Side-chain swaps in a minibinder against dihydrofolate reductase

The site on this Eubacteriales dihydrofolate reductase poses a problem of mixed chemistry. A short helix and its neighboring loops place methionine, leucine, phenylalanine and proline among lysines, arginines and a glutamate. An 88-residue minibinder has to fit this uneven surface, where groups that shun water lie beside groups that need it.

Target sequence: MQEWIIIASADKNWGIGYKNKLLVKIPEDMKHVSAKTTGKVIVMGRKTLESFPGGRPLPNRTNVVLTTNVGYKVEGAVVVHSIQELMDELKDYDGEIYVFGGESIYRQLMPYCTKAYITRINKEFQADSFLPCLDEIDGWKLIKKGRWQTSREGIEYRFDEYIRSI

Starting binder sequence: SIEFGRGSDTPRVRSYARRLEDFLRRFGDASLMQRLFFLIFYLEVPYDPEVEELPSDDPNVRRVRVTLIDPDDSGVLREFTVRVRVRR

The predicted pose of the binder on its target:
Amino acid sequence: MQEWIIIASADKNWGIGYKNKLLVKIPEDMKHVSAKTTGKVIVMGRKTLESFPGGRPLPNRTNVVLTTNVGYKVEGAVVVHSIQELMDELKDYDGEIYVFGGESIYRQLMPYCTKAYITRINKEFQADSFLPCLDEIDGWKLIKKGRWQTSREGIEYRFDEYIRSI
Amino acid sequence: SIEFGRGSDTPRVRSYARRLEDFLRRFGDASLMQRLFFLIFYLEVPYDPEVEELPSDDPNVRRVRVTLIDPDDSGVLREFTVRVRVRR
């Protein structure tokens, strides 16, 4: 049984990035994301993978890149060029698949997702990429509202969970 | 090279410092965010590490300071500074 899960950190206006970088450094959120995705599959766009340290796949999880660039290759990651190829590649996988961004990848894969782990950041930043607001999409329901926590640098955040009713 | 803060040269912390040093030798241009990602995702530092770049008189040398909670001694802060020559 596969479960497709959105994982994202979004500011007050559902911004997720600026110039291919995260909006803000929240180490507690990075650890949350690492714990959720260790041992699982993450699916992302090329620019997201290129933002990782050294432009290399993250360890201890299966990295899958969905990109229209047919010549793109990266050692240690599976590269697919269409949603059909993505589904074929993962057809025998039984577990959690995390949709890891950026905006184009979230938009393309959201129809397949039934759960979302959303870190809400209680501040608005300059952003040029966004996650669709799940509160405004029919079928998505907030089922766990985290408590507000404060990062070492004074940024409030919380860990929310959504499900999508079939 | 690696310089450890007082009491910070433990086996686990030394391992972190050497692995970060190796990373920075290969990726000297890594951003602060990428250095933090490395500590959290690659080294799996269990608590919230801090990373900062220190001034260097030599433009080909990077000095990176890390502060973290000792994974083997909860509540104790450890500190090290990695100094690497980068090709520029």

All structures and binding effects described here are predicted by computation, and none is measured. Every swap is made in the binder, and each step is compared with the best design so far.

Step 1. I40L changes an isoleucine in the binder's second helix that rests against target M30 and K31. This swap within the binding region is predicted to disfavor binding, so the starting design stays. The variant has no reliable bound model. Since the two side chains are isomers, the likely issue is shape: leucine branches one carbon farther from the backbone.

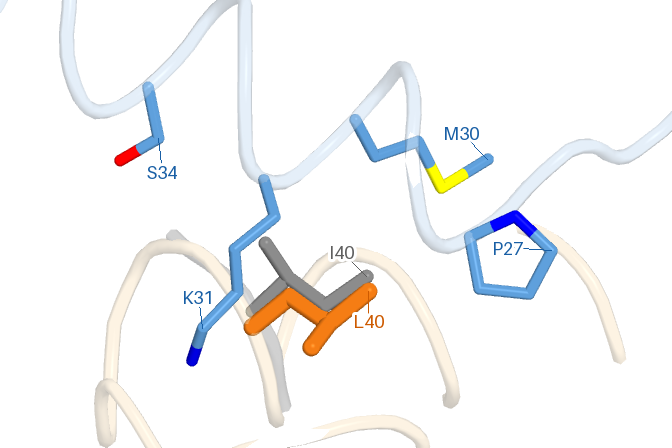
I40L beside target P27, M30, K31 and S34, with the old side chain in gray, the new one in orange and target residues in blue. These views use one predicted model apiece and draw its polar contacts as dashes; the text counts only contacts that most of the models share.

Step 2. F41L replaces the next residue, a ring that contacts target S34, L58 and R61. If it is engineered into this binder, the target is expected to find it a looser partner, and F41 stays. The new contacts are uncertain, but leucine may be too short to span the gap between the target's helix and loop.

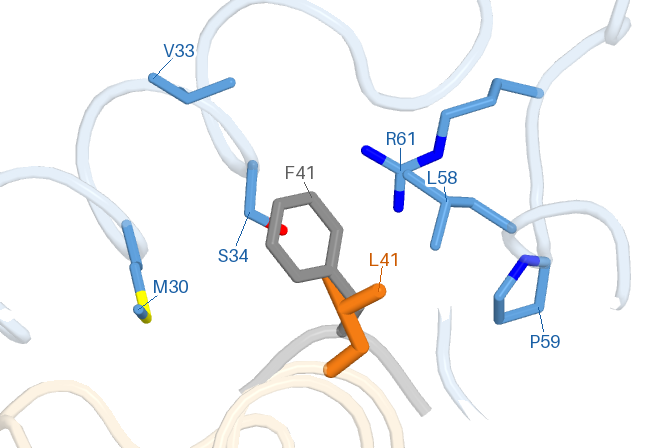
F41L overlaid on the earlier pose, near target M30, S34, L58 and R61.

Step 3. V51R puts a positive charge on the binder's second strand, where valine only grazes target K25. Status of V51R: predicted affinity diminished versus the best design so far, so V51 is retained. No dependable pose emerges. Repulsion between the arginine and target K25 is one plausible cause.

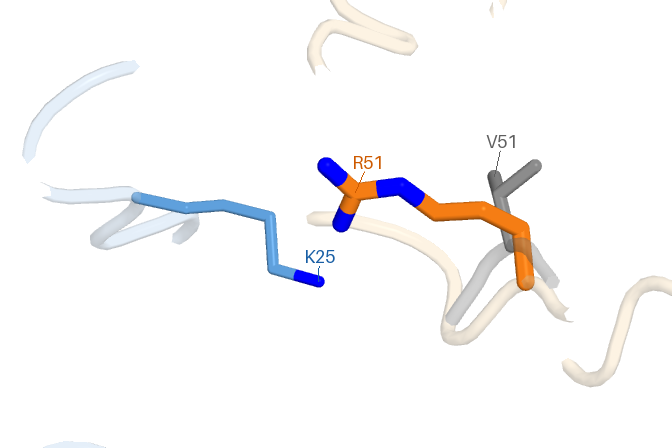
V51R overlaid on the earlier pose, beside target K25.

Step 4. F41W enlarges the ring that lies against target S34, L58 and R61. For this mutant, modelled binding is diminished, and the swap is dropped. The complex cannot be placed with confidence. With both leucine and tryptophan ranking below phenylalanine, the space seems to suit a flat side chain of intermediate size.

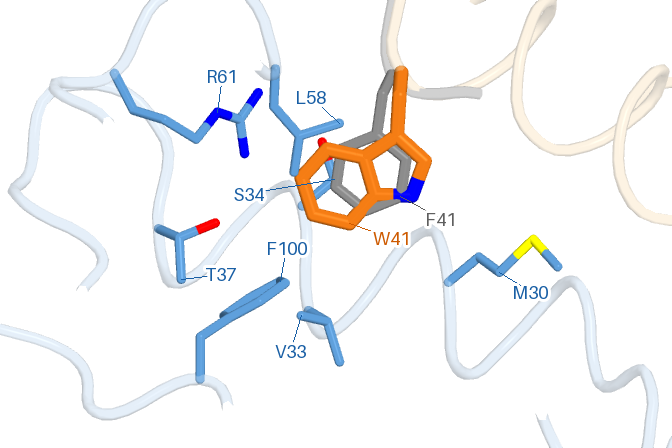
F41W among target M30, V33, S34, T37, L58, R61 and F100.

Step 5. S74N alters a binder loop serine that has no consistent contact with the target. The swap is predicted to favor binding and is carried forward. N74 just brushes target R152. Elsewhere, binder I69 meets R152 and binder D48 trades its packing against target E28 for a salt bridge to K31, while binder V45 loses its backbone hydrogen bond to that lysine. The longer amide may help settle this edge of the interface, though its own faint contact explains little.

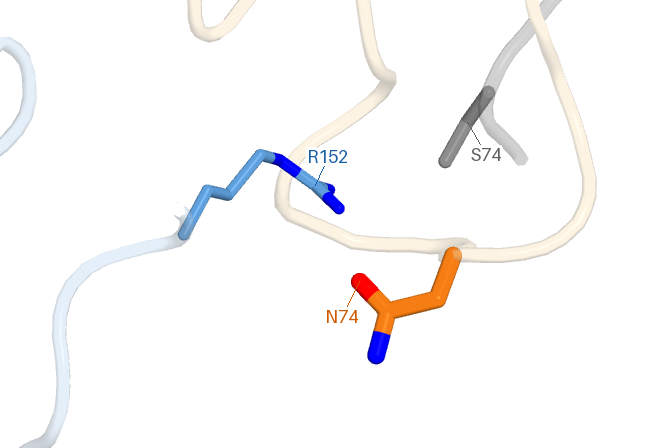
S74N near target R152, with the old binder overlaid on the new pose.

Step 6. Y42L removes a second-helix tyrosine that covers target P53, L58 and P59 and hydrogen-bonds to the backbone of R56 and P57. With this swap, the target is expected to find the binder a far looser partner, so Y42 stays. No trustworthy pose results. Leucine lacks both the hydroxyl and the broad aromatic face, a good match for proline rings, and probably cannot cover this target loop.

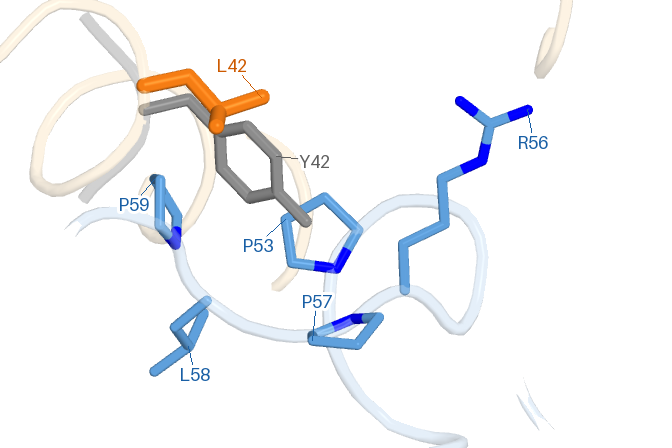
Y42L overlaid on the earlier pose, with target P53, R56, P57, L58 and P59.

Step 7. L36T puts a smaller, more polar residue where leucine contacts target K25, P27 and M30. Status of L36T: computed affinity improved, and the swap joins S74N in the best design so far. T36 keeps K25 and P27. Binder F37 shifts from target L22 to L58, binder F41 shifts from target R61 to M30, and binder E50 stops packing against target R152. A smaller side chain may let the helix seat itself differently, and a hydroxyl is plausibly comfortable beside a lysine.

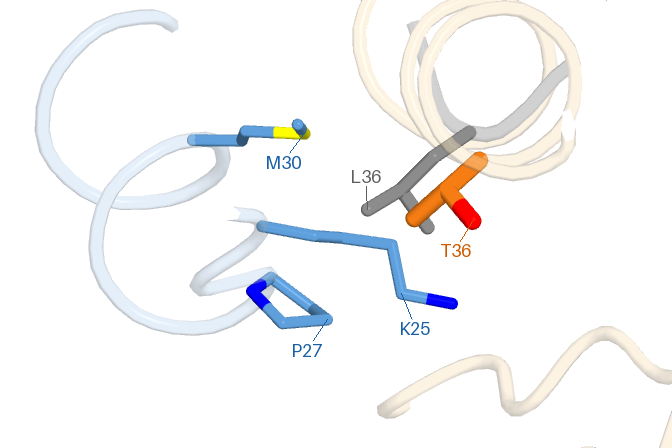
L36T beside target K25, P27 and M30.

Step 8. I40E/N74L changes an isoleucine now touching target P27, M30 and K31, and an asparagine that now hydrogen-bonds to target R152. For this double mutant, predicted binding is greatly diminished, and neither swap is kept. There is no reliable complex to inspect. Burying a carboxylate against proline and methionine is probably costly even with K31 nearby, and leucine cannot replace the amide's hydrogen bond, but the two effects cannot be separated.

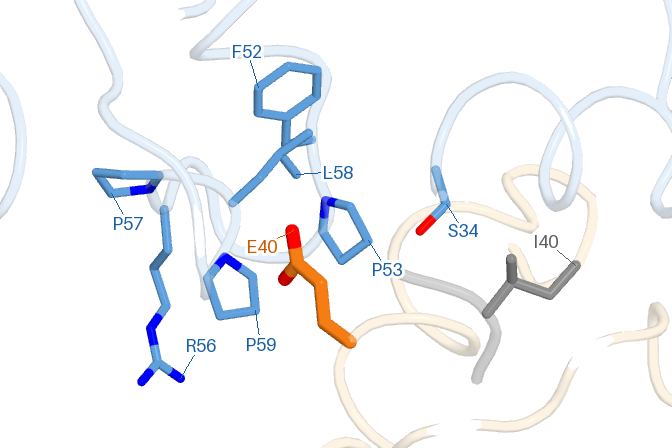
I40E overlaid on the earlier pose, with target S34, F52, P53 and R56 through P59.

Step 9. F23D/F41S replaces two rings: F23 in the binder's first helix, which touches target P53, and F41, which now meets target M30, V33, S34 and L58. Together these swaps are predicted to strongly disfavor binding, so both rings stay. The bound arrangement is unresolved. Small polar residues presumably leave nonpolar surface uncovered. That fits the other swaps at position 41, although the share due to F23D is unknown.

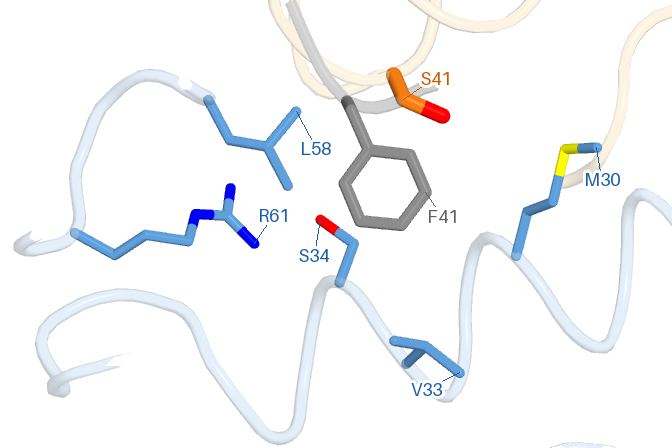
F41S overlaid on the earlier pose, among target M30, V33, S34, L58 and R61.

Step 10. I69Y changes a residue on the binder's third strand that leans on target R152. If it is built in, the target is expected to find an essentially unchanged partner, and I69 is retained. Tyrosine makes the same contact, while binder D48 no longer packs against R152. Either side chain seems able to lie along the arginine, with no net benefit from the ring.

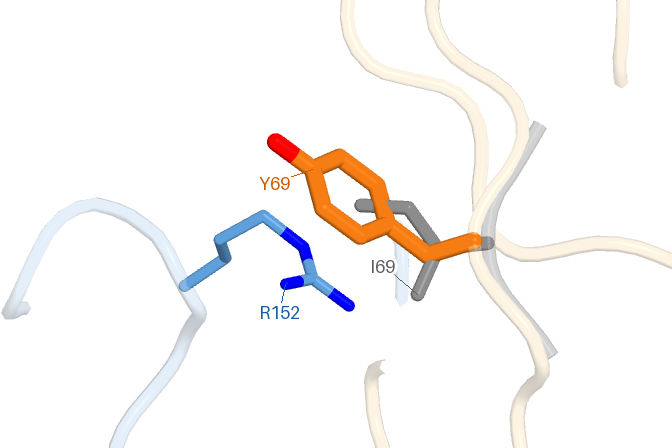
I69Y beside target R152.

Step 11. R26K exchanges a first-helix arginine that sits close to the like-charged target R56. Status of R26K: predicted affinity about the same as in the best design so far, which keeps R26. The lysine also lies near R56. Because the charge is conserved, any repulsion probably persists.

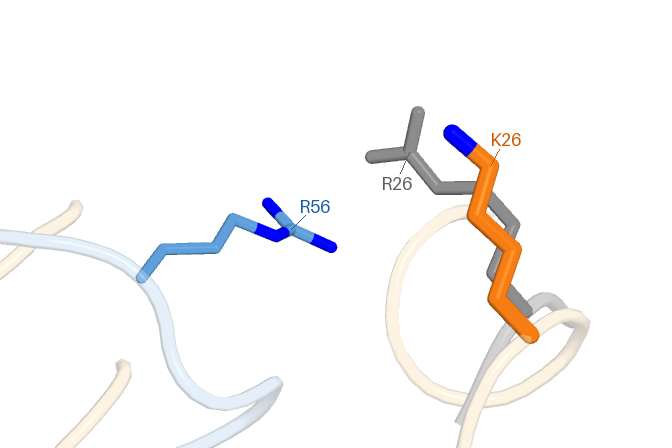
R26K beside target R56.

Step 12. F37I/V51F alters a second-helix ring that contacts target M30, F52, P53 and L58, along with the valine at the fringe of target K25. Modelled binding of this mutant is diminished, and the pair is set aside. I37 reaches only M30 and P53, F51 makes no lasting contact, and binder F41 regains target R61. The short, branched isoleucine may underfill its space, though V51F could also contribute.

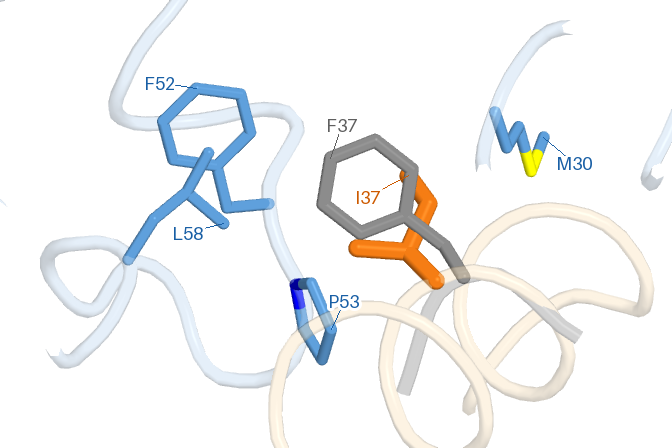
F37I among target M30, F52, P53 and L58.

Step 13. F37M gives an unbranched side chain to the same position, again in place of the ring against target M30, F52, P53 and L58. The swap is computed to favor binding and is carried forward with L36T/S74N. M37 holds M30, F52 and P53. Binder Q34 gains a hydrogen bond to the backbone of target F52 and binder F41 picks up target R61, while binder Y42 loses target L58. Flexible methionine may fit this nonpolar patch more easily than a rigid ring while still reaching F52.

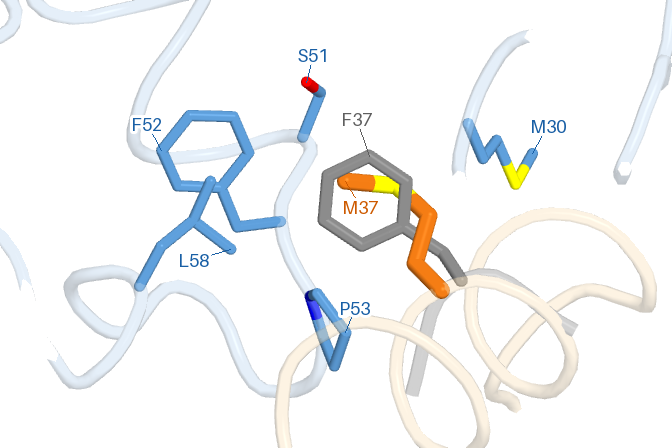
F37M among target M30, S51, F52, P53 and L58.

Step 14. M37R introduces a charge where methionine nestles against target M30, F52 and P53. With arginine here, the target is predicted to find the binder a much looser partner, so M37 stays. The model settles on no credible pose. Arginine is also long and flexible, so the likely penalty is stripping water from its bulky charged tip in nonpolar surroundings.

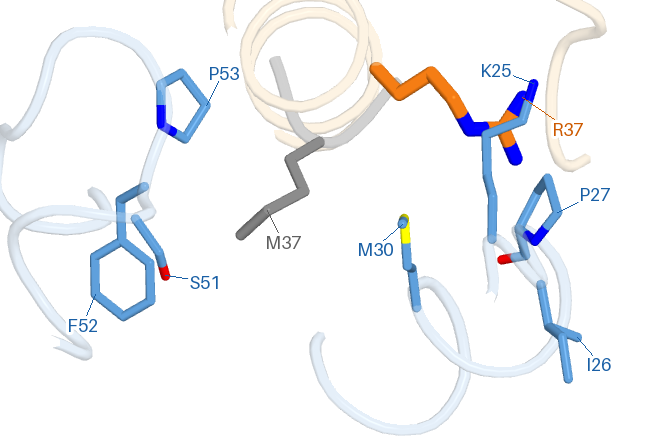
M37R overlaid on the earlier pose, near target K25, P27, M30, F52 and P53.

Step 15. Y42W/D48L changes two separate regions. Y42 touches target P53 and P59 and hydrogen-bonds to the P57 backbone, while D48, on the second strand, forms salt bridges with target K31 and R152 but lies near the like-charged E28. Status of Y42W/D48L: predicted affinity improved, and both swaps enter the best design so far. W42 spreads over target P53, R56, P57, L58 and P59, and L48 contacts target P27, E28 and R152. Binder V45 recovers its backbone hydrogen bond to target K31, and binder E50 forms a salt bridge with target R152. Binder Q34 loses its bond to target F52, and binder F41 loses target V33. Wider aromatic coverage and relief of repulsion from E28 may outweigh the lost polar contacts, but neither swap is tested alone.

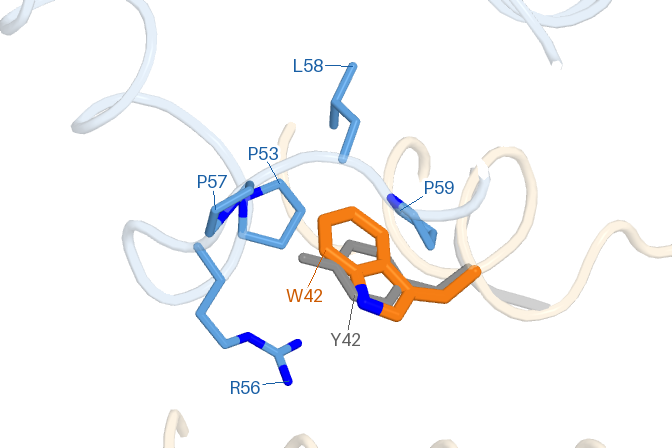
Y42W against target P53, R56, P57, L58 and P59.

Step 16. I40L is made in this newer background, where isoleucine contacts target P27, M30 and K31. For this mutant, computed binding is sharply diminished, and I40 remains. As in step 1, no secure pose is found. Seeing the same direction in two backgrounds supports the inference that this spot needs isoleucine's shape as well as its nonpolar character.

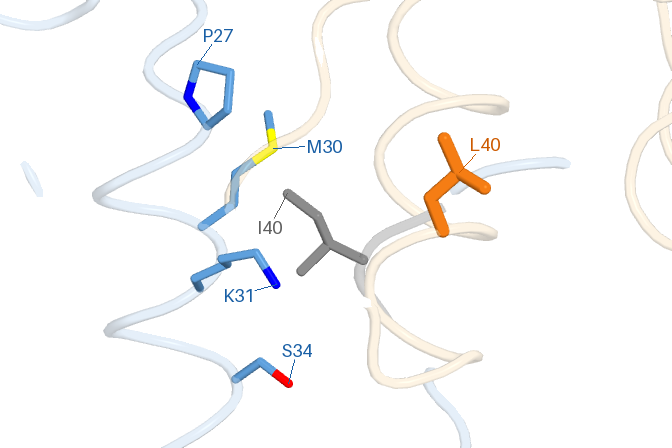
I40L overlaid on the earlier pose, beside target P27, M30, K31 and S34.

Step 17. M37F/I69E returns a ring where methionine meets target M30, F52 and P53, and places an acid where isoleucine rests on target R152. The pair is predicted to disfavor binding by a wide margin and is not kept. F37 touches target L22, M30 and P53, while E69 forms no stable contact despite its complementary charge. Binder L48 trades packing against R152 for a backbone hydrogen bond, and binder L32 gains target K25. Binder M33 loses target M30, and binder Y47 loses its backbone bond to target K31. Step 13 suggests that the ring accounts for some of the loss, and reduced packing around R152 may add to it.

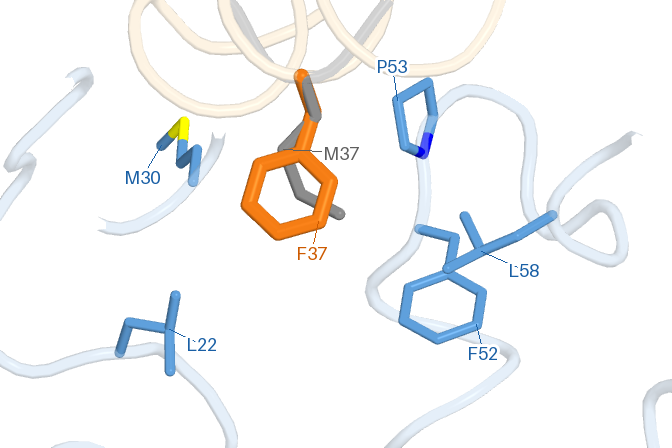
M37F among target L22, M30, F52, P53 and L58.

The best design overall is the one from step 15, carrying L36T/F37M/Y42W/D48L/S74N. Its predicted binding ranks far above that of the starting design, and its interface is modelled with confidence.

Final binder sequence: SIEFGRGSDTPRVRSYARRLEDFLRRFGDASLMQRTMFLIFWLEVPYLPEVEELPSDDPNVRRVRVTLIDPDDNGVLREFTVRVRVRR

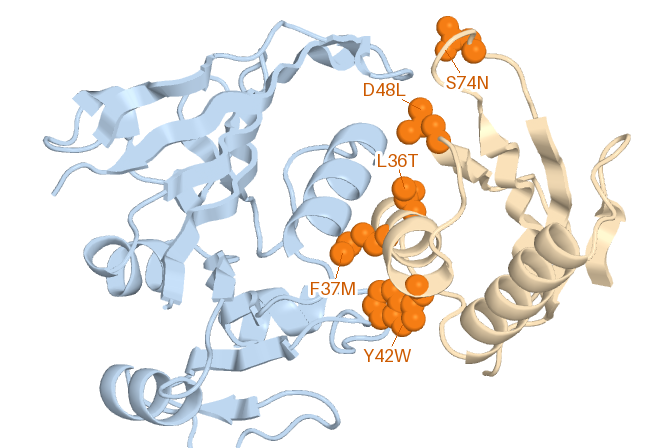
The whole final complex, with the target in pale blue, the binder in pale orange and the side chains that differ from the start as orange spheres.

The predictions favor a binder whose second helix presents closely fitted nonpolar side chains: methionine at 37 against target M30, F52 and P53, isoleucine at 40 against target P27, M30 and K31, and phenylalanine at 41 between target S34, L58 and R61. Position 42 suits a broad aromatic ring over the target's proline-rich loop, and position 36 does better with threonine than leucine. Binder F23, F27, M33, Q34 and F38 add modelled contacts, though none is varied alone.

Around the edge, the models favor asparagine at 74 and isoleucine or tyrosine at 69 beside target R152, along with leucine at 48 near target E28 when paired with W42. Polar support comes from binder E50 pairing with target R152 and from backbone hydrogen bonds between binder V45 and Y47 and target K31. The predictions argue against arginine at 37 or 51, leucine at 40, 41 or 42, and tryptophan at 41. Acids at 23, 40 and 69, each tried only alongside another swap, all appear in variants with much weaker predicted binding, so the target's many positive charges seem a poor reason to give up nonpolar packing.